# Antibody Fv binding to the NLRP13 pyrin domain

The target was the pyrin domain of human NACHT, LRR and PYD domains-containing protein 13 (NLRP13).

Target sequence: MNFSVITCPNGGTNQGLLPYLMALDQYQLEEFKLCLEPQQLMDFWSAPQGHFPRIPWANLRAADPLNLSFLLDEHFPKGQAWKVVLGIFQTMNLTSLCEKVRAEMKE

Starting Fv, numbered sequentially along each chain: VH: QVQLQQSGPRLVRPSQTLSLTCAISGDSISSKKILWSWIRQSPSRGLEWLGRTFGQYGWYNDYAVSVKSRITVNPDTSRNQFTLQLNSVTPEDTALYYCARTRYPGSSLVFDYWGQGTLVTVSS VL: QSALTQPASVSGSPGQSITISCTGTSSDVVDLYTVSWYQQHPDKAPKVLLYDVSKRPSGVSSRFSGSKSGNTASLTISGLQAEDQADYHCSSKLANGTLVFGGGTKLTVL

Backbone model:
Amino acid sequence: MNFSVITCPNGGTNQGLLPYLMALDQYQLEEFKLCLEPQQLMDFWSAPQGHFPRIPWANLRAADPLNLSFLLDEHFPKGQAWKVVLGIFQTMNLTSLCEKVRAEMKE
Amino acid sequence: QVQLQQSGPRLVRPSQTLSLTCAISGDSISSKKILWSWIRQSPSRGLEWLGRTFGQYGWYNDYAVSVKSRITVNPDTSRNQFTLQLNSVTPEDTALYYCARTRYPGSSLVFDYWGQGTLVTVSS
Amino acid sequence: QSALTQPASVSGSPGQSITISCTGTSSDVVDLYTVSWYQQHPDKAPKVLLYDVSKRPSGVSSRFSGSKSGNTASLTISGLQAEDQADYHCSSKLANGTLVFGGGTKLTVL
């Protein structure tokens, strides 16, 4: 996927994740999808109201990074997908991506 | 009933820029989870996806590797339309050009509405 | 040299079933879970028949069915009719979300 950013608004939404998802190679993208299981999310994400979204595997199986960005925006409360993505990158030991995501979150 | 209406010149000289417009009715260029694509068709290469634009939370473009050095797809939200610009054309760019609405009904990318097509000839 | 290979032509008689193949030729297309099929009549834009291998959009006849095995996806048209005479294109999404089309198959109904 060849990516060009025309604008990149950020602040309290689930948008802007696409560049970081595109940075994953094929094997990392598959590992990322496995970390979206509710049992895995429980290990690192403090879900609002204790609710852990379940994205059906039929929707994740062949998702590309853009498809995945839509699924994250659809299934997680506003702003929470950034926290989930950071937690997964930490679990995957992707230190450089973690630093970039933290900088984007301003925390 | 979504409709895509194409316009633009049908003859372009080599080294010039091919420019086409796709006007959208029955939908918004900013619709959630909708992408807007350009596709061309020629006898030698068949159907070829060229690129797309997407604007749900900000504008993103994605282009086929074969043309990414020469292509621009520009959204125009005020006119509810998008354009194709393909620079430095050669006779190999002669093709039937389509715009299309693109979505993910599942994990596939599907072109569910197409423009009428514009045959563009690149010739001296 | 498309990453998806289709036969150039197939033919069948009214009432028969025919199958059109679409084979991935590189590692980028070995995941054919995102195969879509399009029908294109002369001088018309393509129309989607199937997506995600075998799913039919609303309004598409159940005579059109799809499957995959290994690196090959198949479109099957049962009860062949004269109006099925058209070009058929497969497409698939690469892992990075870009798209490729097969070379197309001309179906002739004899």
């Amino acid at each position: 996927m060849n990516f060009s950013v025309i604008t990149c608004p950020n602040g309290g939404t689930n948008q802007g994740l696409l560049p970081y998802l595109m940075a994953l190679d094929q094997y990392q993208l598959e590992e990322f999808k496995l970390c979206l299981e509710p049992q895995q999310l429980m290990d690192f994400w403090s879900a609002p109201q204790g609710h852990f979204p379940r994205i059906p595997w039929a929707n994740l199986r062949a998702a590309d990074p853009l498809n995945l960005s839509f699924l994250l925006d659809e299934h997680f409360p506003k702003g929470q997908a950034w926290k989930v993505v950071l937690g997964i990158f930490q679990t995957m030991n992707l230190t450089s991506l973690c630093e970039k995501v933290r900088a984007e979150m301003k925390e | 009933q979504v409709q895509l209406q194409q316009s633009g010149p049908r003859l372009v000289r080599p080294s010039q820029t091919l420019s086409l417009t796709c006007a959208i009715s029955g939908d918004s260029i900013s619709s959630k989870k909708i992408l807007w694509s350009w596709i061309r068709q020629s006898p030698s290469r068949g159907l070829e996806w060229l690129g797309r634009t997407f604007g749900q939370y900000g504008w993103y473009n994605d282009y086929a590797v074969s043309v990414k050095s020469r292509i621009t797809v520009n959204p125009d939200t005020s006119r509810n339309q998008f354009t194709l610009q393909l620079n430095s054309v050669t006779p190999e760019d002669t093709a039937l050009y389509y715009c299309a609405r693109t979505r993910y009904p599942g994990s596939s990318l599907v072109f569910d509405y197409w423009g009428q097509g514009t045959l563009v000839t690149v010739s001296s | 040299q498309s990453a998806l290979t289709q036969p150039a032509s197939v033919s069948g008689s009214p009432g028969q079933s025919i199958t059109i193949s679409c084979t991935g030729t590189s590692s980028d297309v070995v995941d054919l879970y995102t195969v879509s099929w399009y029908q294109q009549h002369p001088d018309k834009a393509p129309k989607v028949l199937l997506y995600d291998v075998s799913k039919r959009p609303s309004g598409v006849s159940s005579r059109f069915s799809g499957s995959k095995s290994g690196n090959t996806a198949s479109l099957t048209i049962s009860g062949l009719q004269a109006e099925d005479q058209a070009d058929y294109h497969c497409s698939s999404k690469l892992a990075n979300g870009t798209l490729v089309f097969g070379g197309g198959t001309k179906l002739t109904v004899l």

All structures and binding effects were computed rather than measured, and they may be mistaken.

## VH CDR2 and the surrounding loops

The first mutant combined VH Y57R/W59L with VL Y33M. VH Tyr57 had rested against target Gln15 and hydrogen-bonded to Asp73, VH Trp59 had grazed target Ser4 and Val5, and VL Tyr33 had lain against target Arg61. In the prediction, this mutant looked like neither a better nor a worse binder than the starting design, which remained the working design. Arg57 and Leu59 made no lasting contact, and VL Met33 only brushed target Arg61 and Ala62. The Fv shifted, and VH Lys33 moved its salt bridge from target Glu74 to Asp73, so rearrangement may have offset the losses.

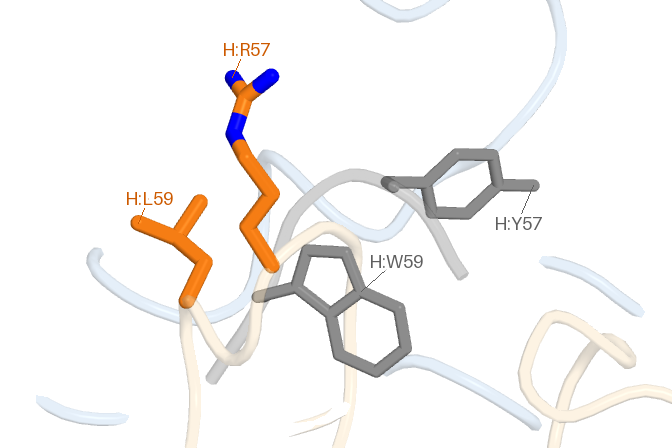
VH Y57R/W59L, with the old binder laid onto the new pose, old side chains in gray and new ones in orange; target residues, blue in close-ups, are too distant to be drawn here. In every panel, a dashed line is a polar contact in that particular model; the description keeps to bonds found in a majority of the models.

In VH S30T/S107A, the original Ser30 had no stable partner, while Ser107 had touched target Ala62 and hydrogen-bonded to the backbone of Asn59. Predicted binding improved slightly, and this mutant became the working design. Thr30 stayed clear of the target, and Ala107 kept the Ala62 contact without the hydrogen bond. A methyl group appeared sufficient against this small nonpolar residue, although neither change was tested alone.

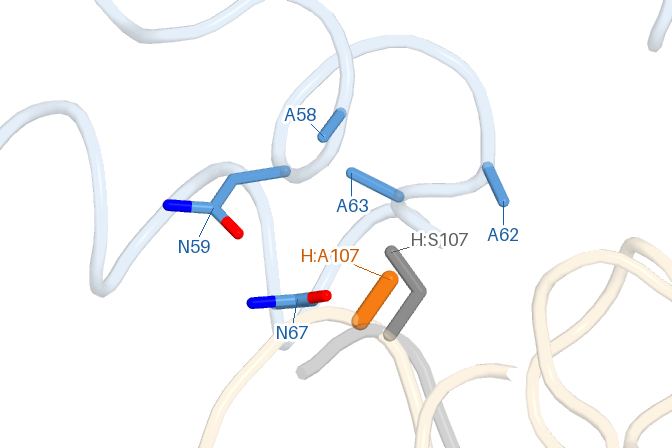
VH S107A beside target Asn59, Ala62 and Ala63.

VH K33R/F54D/A107N altered all three VH loops. Lys33 had leaned on target Phe70 and formed a salt bridge with Glu74, Phe54 had covered target Leu66 and Phe70, and Ala107 had met target Ala62. With these changes, the Fv was predicted to grip the target far worse, and they were dropped. No reliable binding mode emerged. Placing a charged aspartate against a hydrophobic patch was a plausible cause, but the other changes could have contributed.

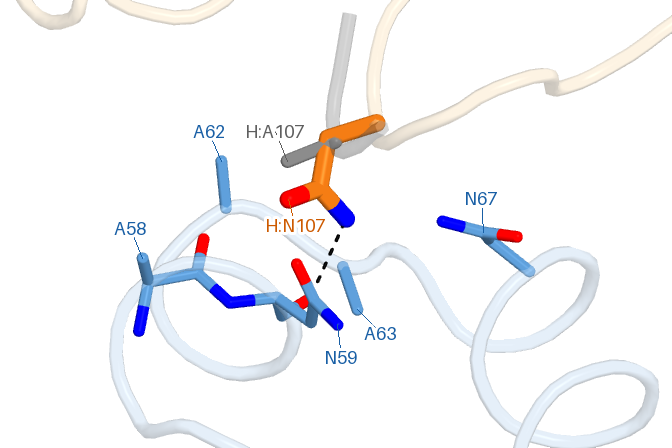
VH A107N with target Asn59, Ala62 and Asn67.

## VH positions 33 and 57

VH K33E reversed the charge of the lysine that touched target Phe70 and paired with Glu74. The change was predicted to be neutral for binding and was not kept. Glu33 still lay on Phe70, despite the nearby negative charge of Glu74. In a shifted pose, VH Tyr57 hydrogen-bonded to target Asp73, and VH Trp59 reached target Met1 and Phe3. The salt bridge was perhaps worth little, or these contacts compensated for it.

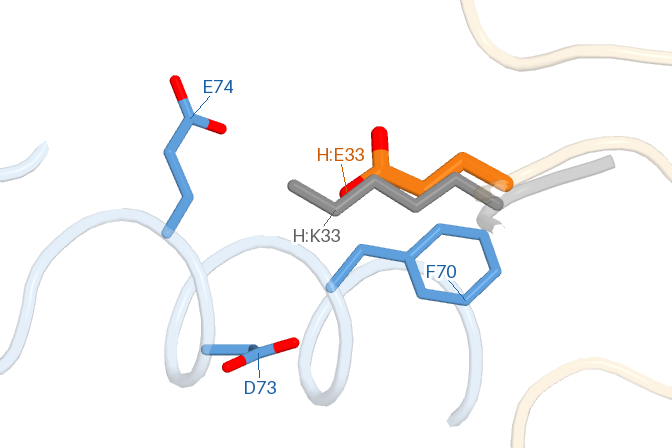
VH K33E beside target Phe70, Asp73 and Glu74.

VH Y57N replaced a ring that rested on target Gln15. In the model, this form performed on a par with the working design, which was retained. Asn57 contacted target Ile6, and VH Gln56 and Gly106 gained hydrogen bonds to target Ser69 and Asn67, respectively. However, VH Leu35 left target Leu66 and VH Phe54 left target Phe70, suggesting an even exchange of nonpolar contacts for polar ones.

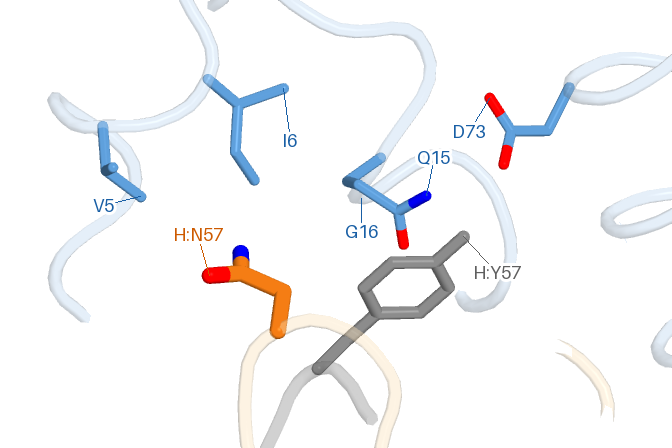
VH Y57N with target Ile6, Gln15 and Asp73.

VH Y57Q changed the same neighbor of target Gln15 and came with VL K55N, at a site with no regular target contact. The modelled mutant looked no better and no worse as a binder, and was set aside. Gln57 formed hydrogen bonds with the target backbone at Ser4 and Thr7 and touched Pro9, while VL Asn55 remained uninvolved. The pose moved and VH Phe54 lost target Phe70, possibly cancelling any gain.

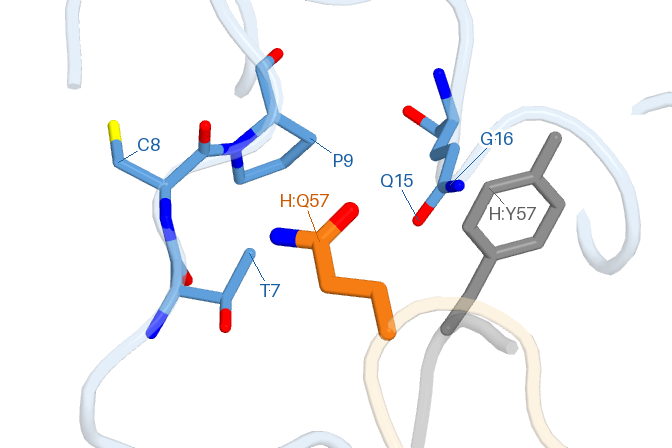
VH Y57Q near target Thr7, Pro9 and Gln15, with the old binder laid onto the new pose.

VH K33I/Y57Q removed both the lysine at target Phe70 and Glu74 and the tyrosine at target Gln15. Computed binding was essentially unaffected, and the working design stood. Ile33 lay against Phe70 and Glu74, and Gln57 hydrogen-bonded to target Thr7, Pro9 and Gln15. VH Leu35 took over from VH Phe54 on target Phe70. The result again suggested that position 33 did not need a positive charge.

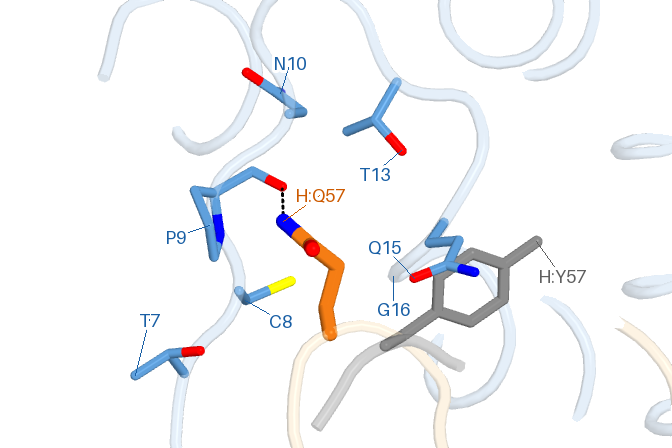
VH Y57Q among target Thr7, Pro9, Asn10 and Gln15, with the old binder superposed on the new pose.

## The CDR3 loops

VH A107Y put an aromatic ring in place of the methyl group on target Ala62. With it, the Fv was expected to grip the target worse, so alanine stayed. Tyr107 touched target Ala58 as well as Ala62, and VH Tyr57 and Trp59 gained contacts elsewhere. These additions did not explain the decline, although a bulky side chain may have been costly to accommodate here.

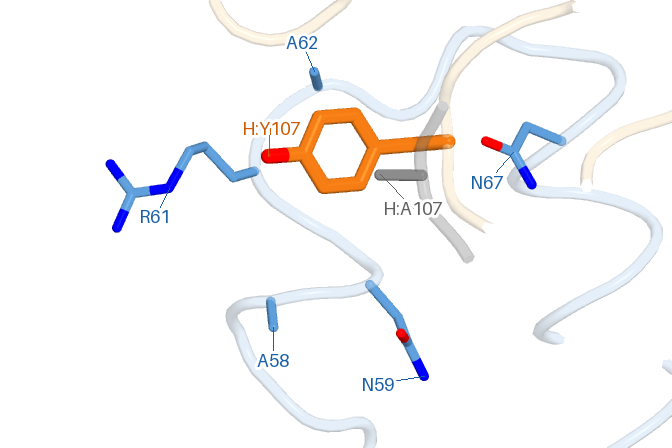
VH A107Y beside target Ala58, Asn59 and Ala62.

VL G97S added a side chain to a glycine that skimmed target Asp64. It was predicted to be neutral and was not carried forward. Ser97 likewise only skimmed Asp64, while VH Leu35 and Gln56 replaced VH Phe54 on target Phe70. The position seemed too peripheral for a small hydroxyl group to matter.

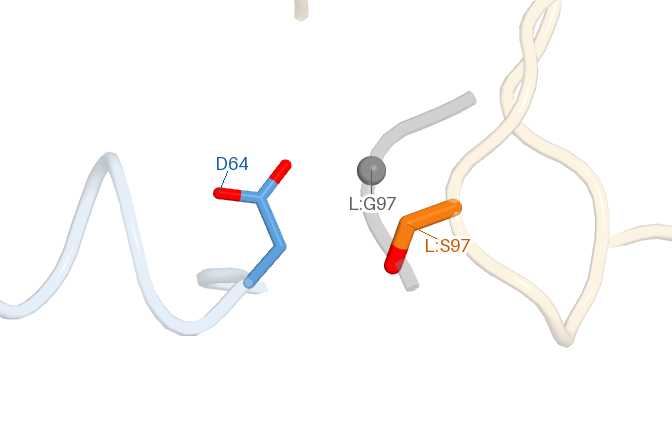
VL G97S near target Asp64.

VH K33L/Y104N was combined with VL A95S. VH Tyr104 had hydrogen-bonded to target Asp64 and nestled against Leu66, Asn67 and Phe70. VH Lys33 had engaged target Phe70 and Glu74, and VL Ala95 had grazed target Gln26 and Asp64. This form performed far worse than the working design in the prediction and was discarded. The Fv could not be placed on the target with any certainty. Loss of the tyrosine, which served polar and hydrophobic partners at once, was the likeliest cause, though it was not isolated.

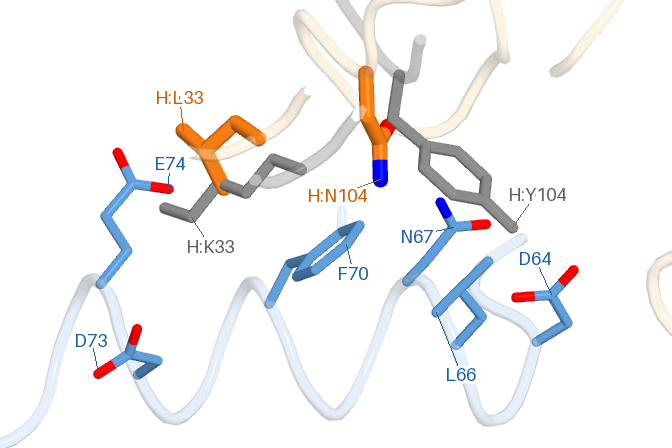
VH K33L/Y104N with target Asp64, Leu66, Phe70 and Glu74.

VH Y104S/A107L shortened the tyrosine spanning target Asp64, Leu66, Asn67 and Phe70, and enlarged the alanine on target Ala62. Predicted binding suffered severely, and neither change was kept. Ser104 hydrogen-bonded to Asn67 and touched Phe70 but lost Asp64 and Leu66, while Leu107 spread over target Ala62, Ala63 and Asn67. Serine probably could not fill the space left by the ring, and bulk at 107 may have added to the cost.

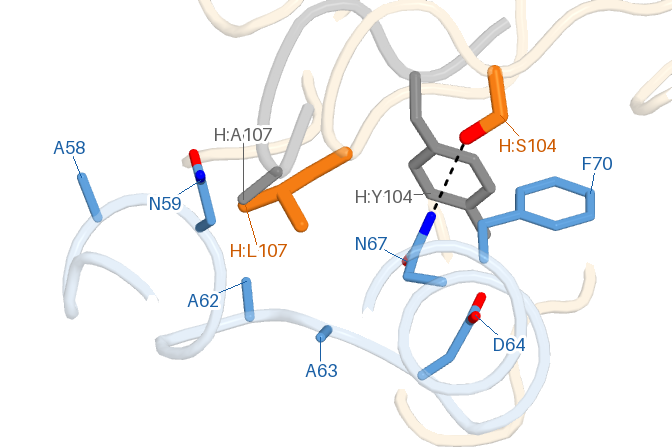
VH Y104S/A107L with target Ala62, Asp64, Asn67 and Phe70.

In VH Q56G/A107V, the original Gln56 had lightly contacted target Gln15, Phe70 and Asp73, and Ala107 had sat on target Ala62. The modelled Fv probably gripped the target worse, and the working design was retained. Gly56 held no contact, whereas Val107 added target Asn59. As the pose shifted, VH Phe54 lost its packing against target Phe70, as did VH Tyr104 against target Asp64. Either a more flexible CDR2 or the branched valine could have unsettled these contacts.

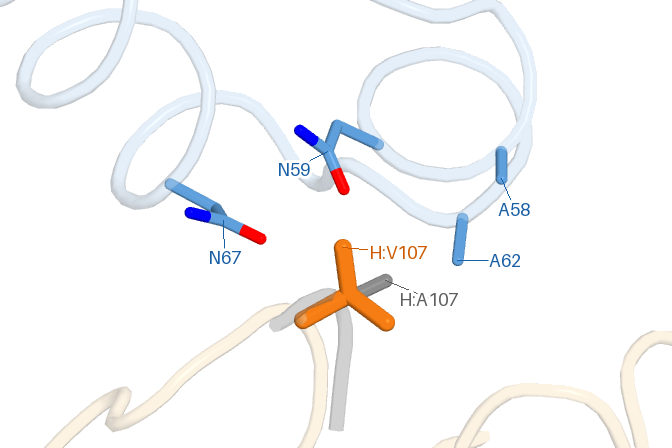
VH A107V beside target Asn59 and Ala62.

## VH CDR1

VH L35Y enlarged a leucine that lay against target Leu66. This change was predicted to be highly detrimental to binding and was rejected. The model gave no dependable arrangement of the complex. Because the change stood alone, the loss could be assigned to position 35, where a larger, hydroxyl-bearing ring presumably did not fit.

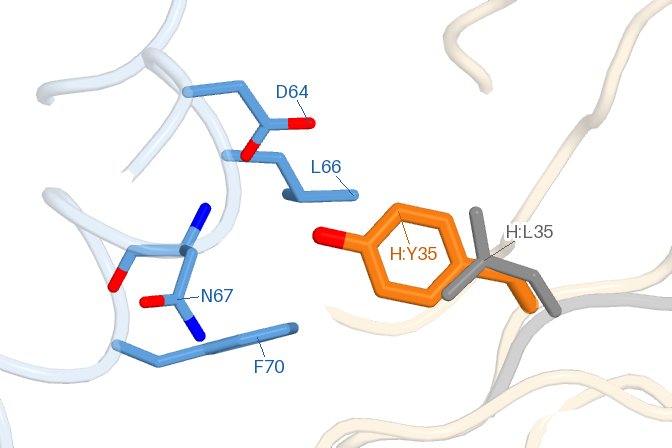
VH L35Y with target Leu66, Asn67 and Phe70.

VH K33Y replaced the lysine that leaned on target Phe70 and paired with Glu74. This form was computed to perform better against the target and became the working design. VH Tyr33 lay against Phe70 and Asp73 and hydrogen-bonded to the latter, and VH Leu35 also reached Phe70. Tyrosine probably suited the site by offering a ring to the phenylalanine and a hydrogen-bond donor to the acid, a combination that glutamate and isoleucine lacked.

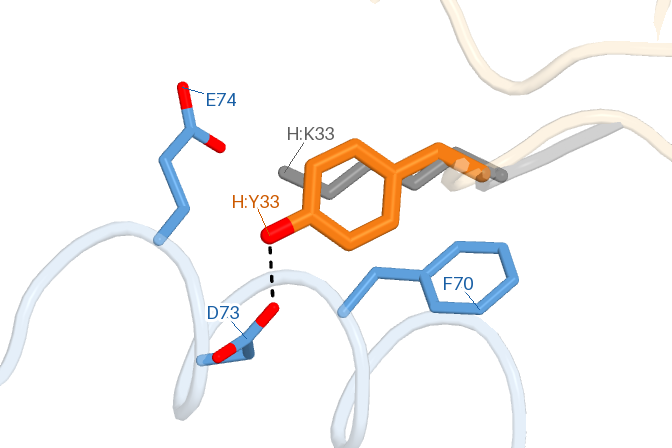
VH K33Y beside target Phe70, Asp73 and Glu74.

## VL CDR3 with VH positions 107 and 56

VH A107V was paired with VL N96Y. The alanine had touched target Ala62, and the asparagine had no consistent partner. The mutant looked like an equivalent binder in the prediction and was not adopted. Val107 added target Asn59, and Tyr96 contacted target Met22 and Pro65 and hydrogen-bonded to the backbone of Leu24 and Gln26. The pose shifted and VH Phe54 left target Phe70, so the new VL contacts may only have balanced a cost in VH.

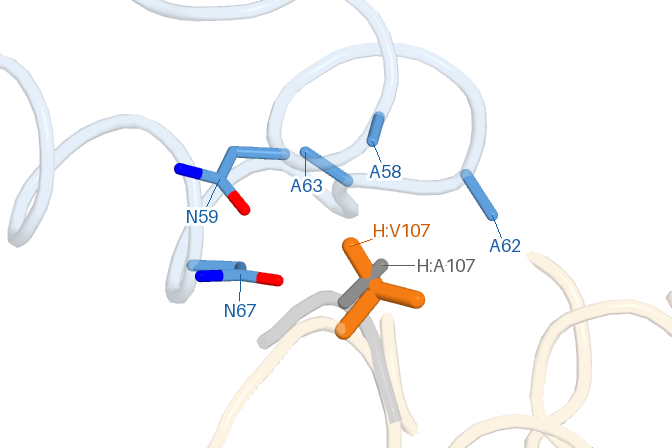
VH A107V with target Asn59, Ala62 and Ala63.

VH A107V, at the same contact with target Ala62, was also combined with VL A95N/N96D. VL Ala95 had brushed target Gln26, and VL Asn96 had been unengaged. Predicted binding suffered, and the changes were dropped. Val107 moved to target Asn59 and Ala63, Asn95 found no partner, and Asp96 made a backbone hydrogen bond with target Met1. VH Leu35, Phe54 and Tyr104 lost packing against target Leu66, Phe70 and Asp64, respectively, which may have caused the decline, though no single change could be blamed.

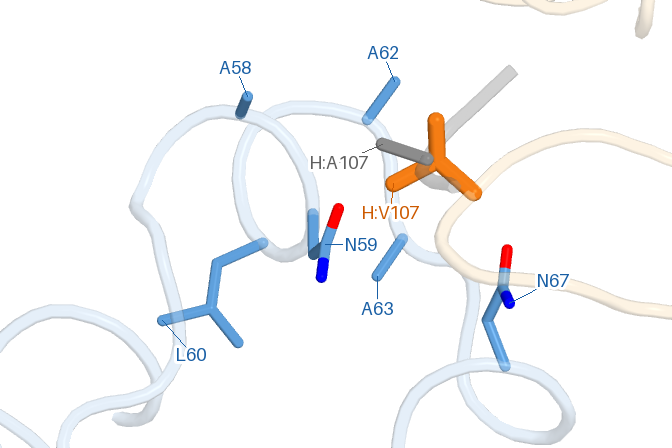
VH A107V among target Asn59, Leu60, Ala62 and Ala63.

VH Q56H came with VL A95K/G97K. The original contacts had all been marginal: VH Gln56 with target Gln15 and Asp73, VL Ala95 with target Gln26, and VL Gly97 with target Asp64. With these changes, the Fv was predicted to grip the target slightly better, and it became the working design. His56 hydrogen-bonded to target Ser69 and lay against Phe70 and Asp73, while neither lysine settled on the target. VH Tyr57 gained target Gly16 and Asp73, but VH Lys32 lost a salt bridge to Asp73 and VH Phe54 left Phe70. The polar ring of histidine was a plausible source of the gain, although it was not tested alone.

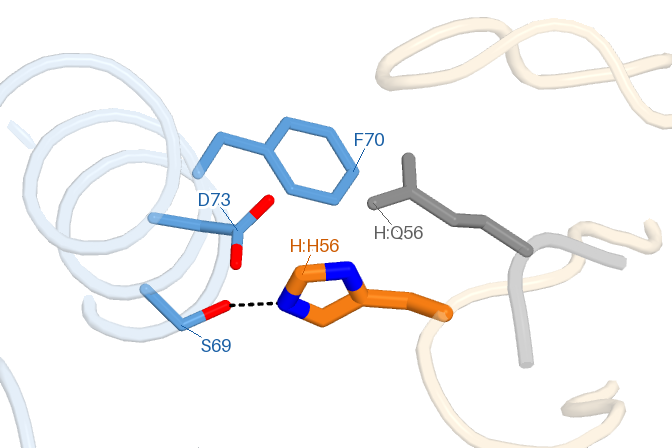
VH Q56H beside target Ser69, Phe70 and Asp73, with the old binder laid onto the new pose.

## The whole interface

The best design carried VH S30T/K33Y/Q56H/S107A and VL A95K/G97K. It was predicted to bind far better than the starting Fv, and its interface was modelled with moderate confidence.

Final Fv: VH: QVQLQQSGPRLVRPSQTLSLTCAISGDSITSKYILWSWIRQSPSRGLEWLGRTFGHYGWYNDYAVSVKSRITVNPDTSRNQFTLQLNSVTPEDTALYYCARTRYPGASLVFDYWGQGTLVTVSS VL: QSALTQPASVSGSPGQSITISCTGTSSDVVDLYTVSWYQQHPDKAPKVLLYDVSKRPSGVSSRFSGSKSGNTASLTISGLQAEDQADYHCSSKLKNKTLVFGGGTKLTVL

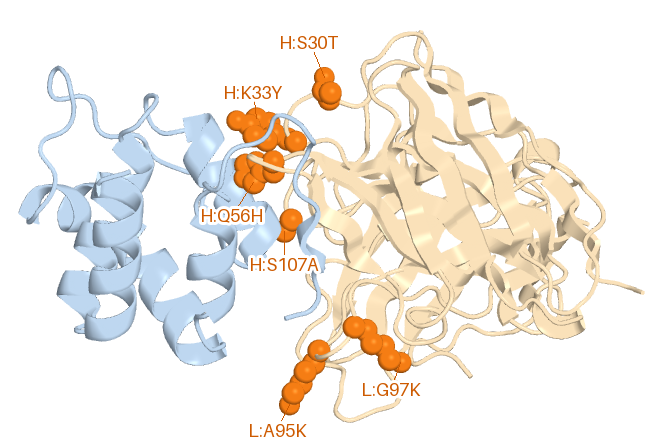
The final complex, with the target in pale blue, the binder in pale orange and side chains that differ from the start as orange spheres.

The predictions favored a binder that covered target Leu66 and Phe70 while hydrogen-bonding to the surrounding Asp64, Ser69 and Asp73. Rings bearing polar groups did both: tyrosine at VH 33 and 104 and, less certainly, histidine at VH 56. VH Leu35 and Phe54 supplied hydrophobic contact, VL Lys93 paired with target Asp64, and a small side chain was preferred at VH 107. VH Trp59 and Asn61 added backbone hydrogen bonds to the target strand at Ile6 and Ser4, whereas VH 57 tolerated several polar replacements.

The predictions argued against tyrosine at VH 35 or 107 and, from combined changes only, against shrinking VH Tyr104 or placing an acid at VH 54. New contacts at the edge of the site generally brought no predicted benefit when packing on target Leu66 and Phe70 was lost in exchange.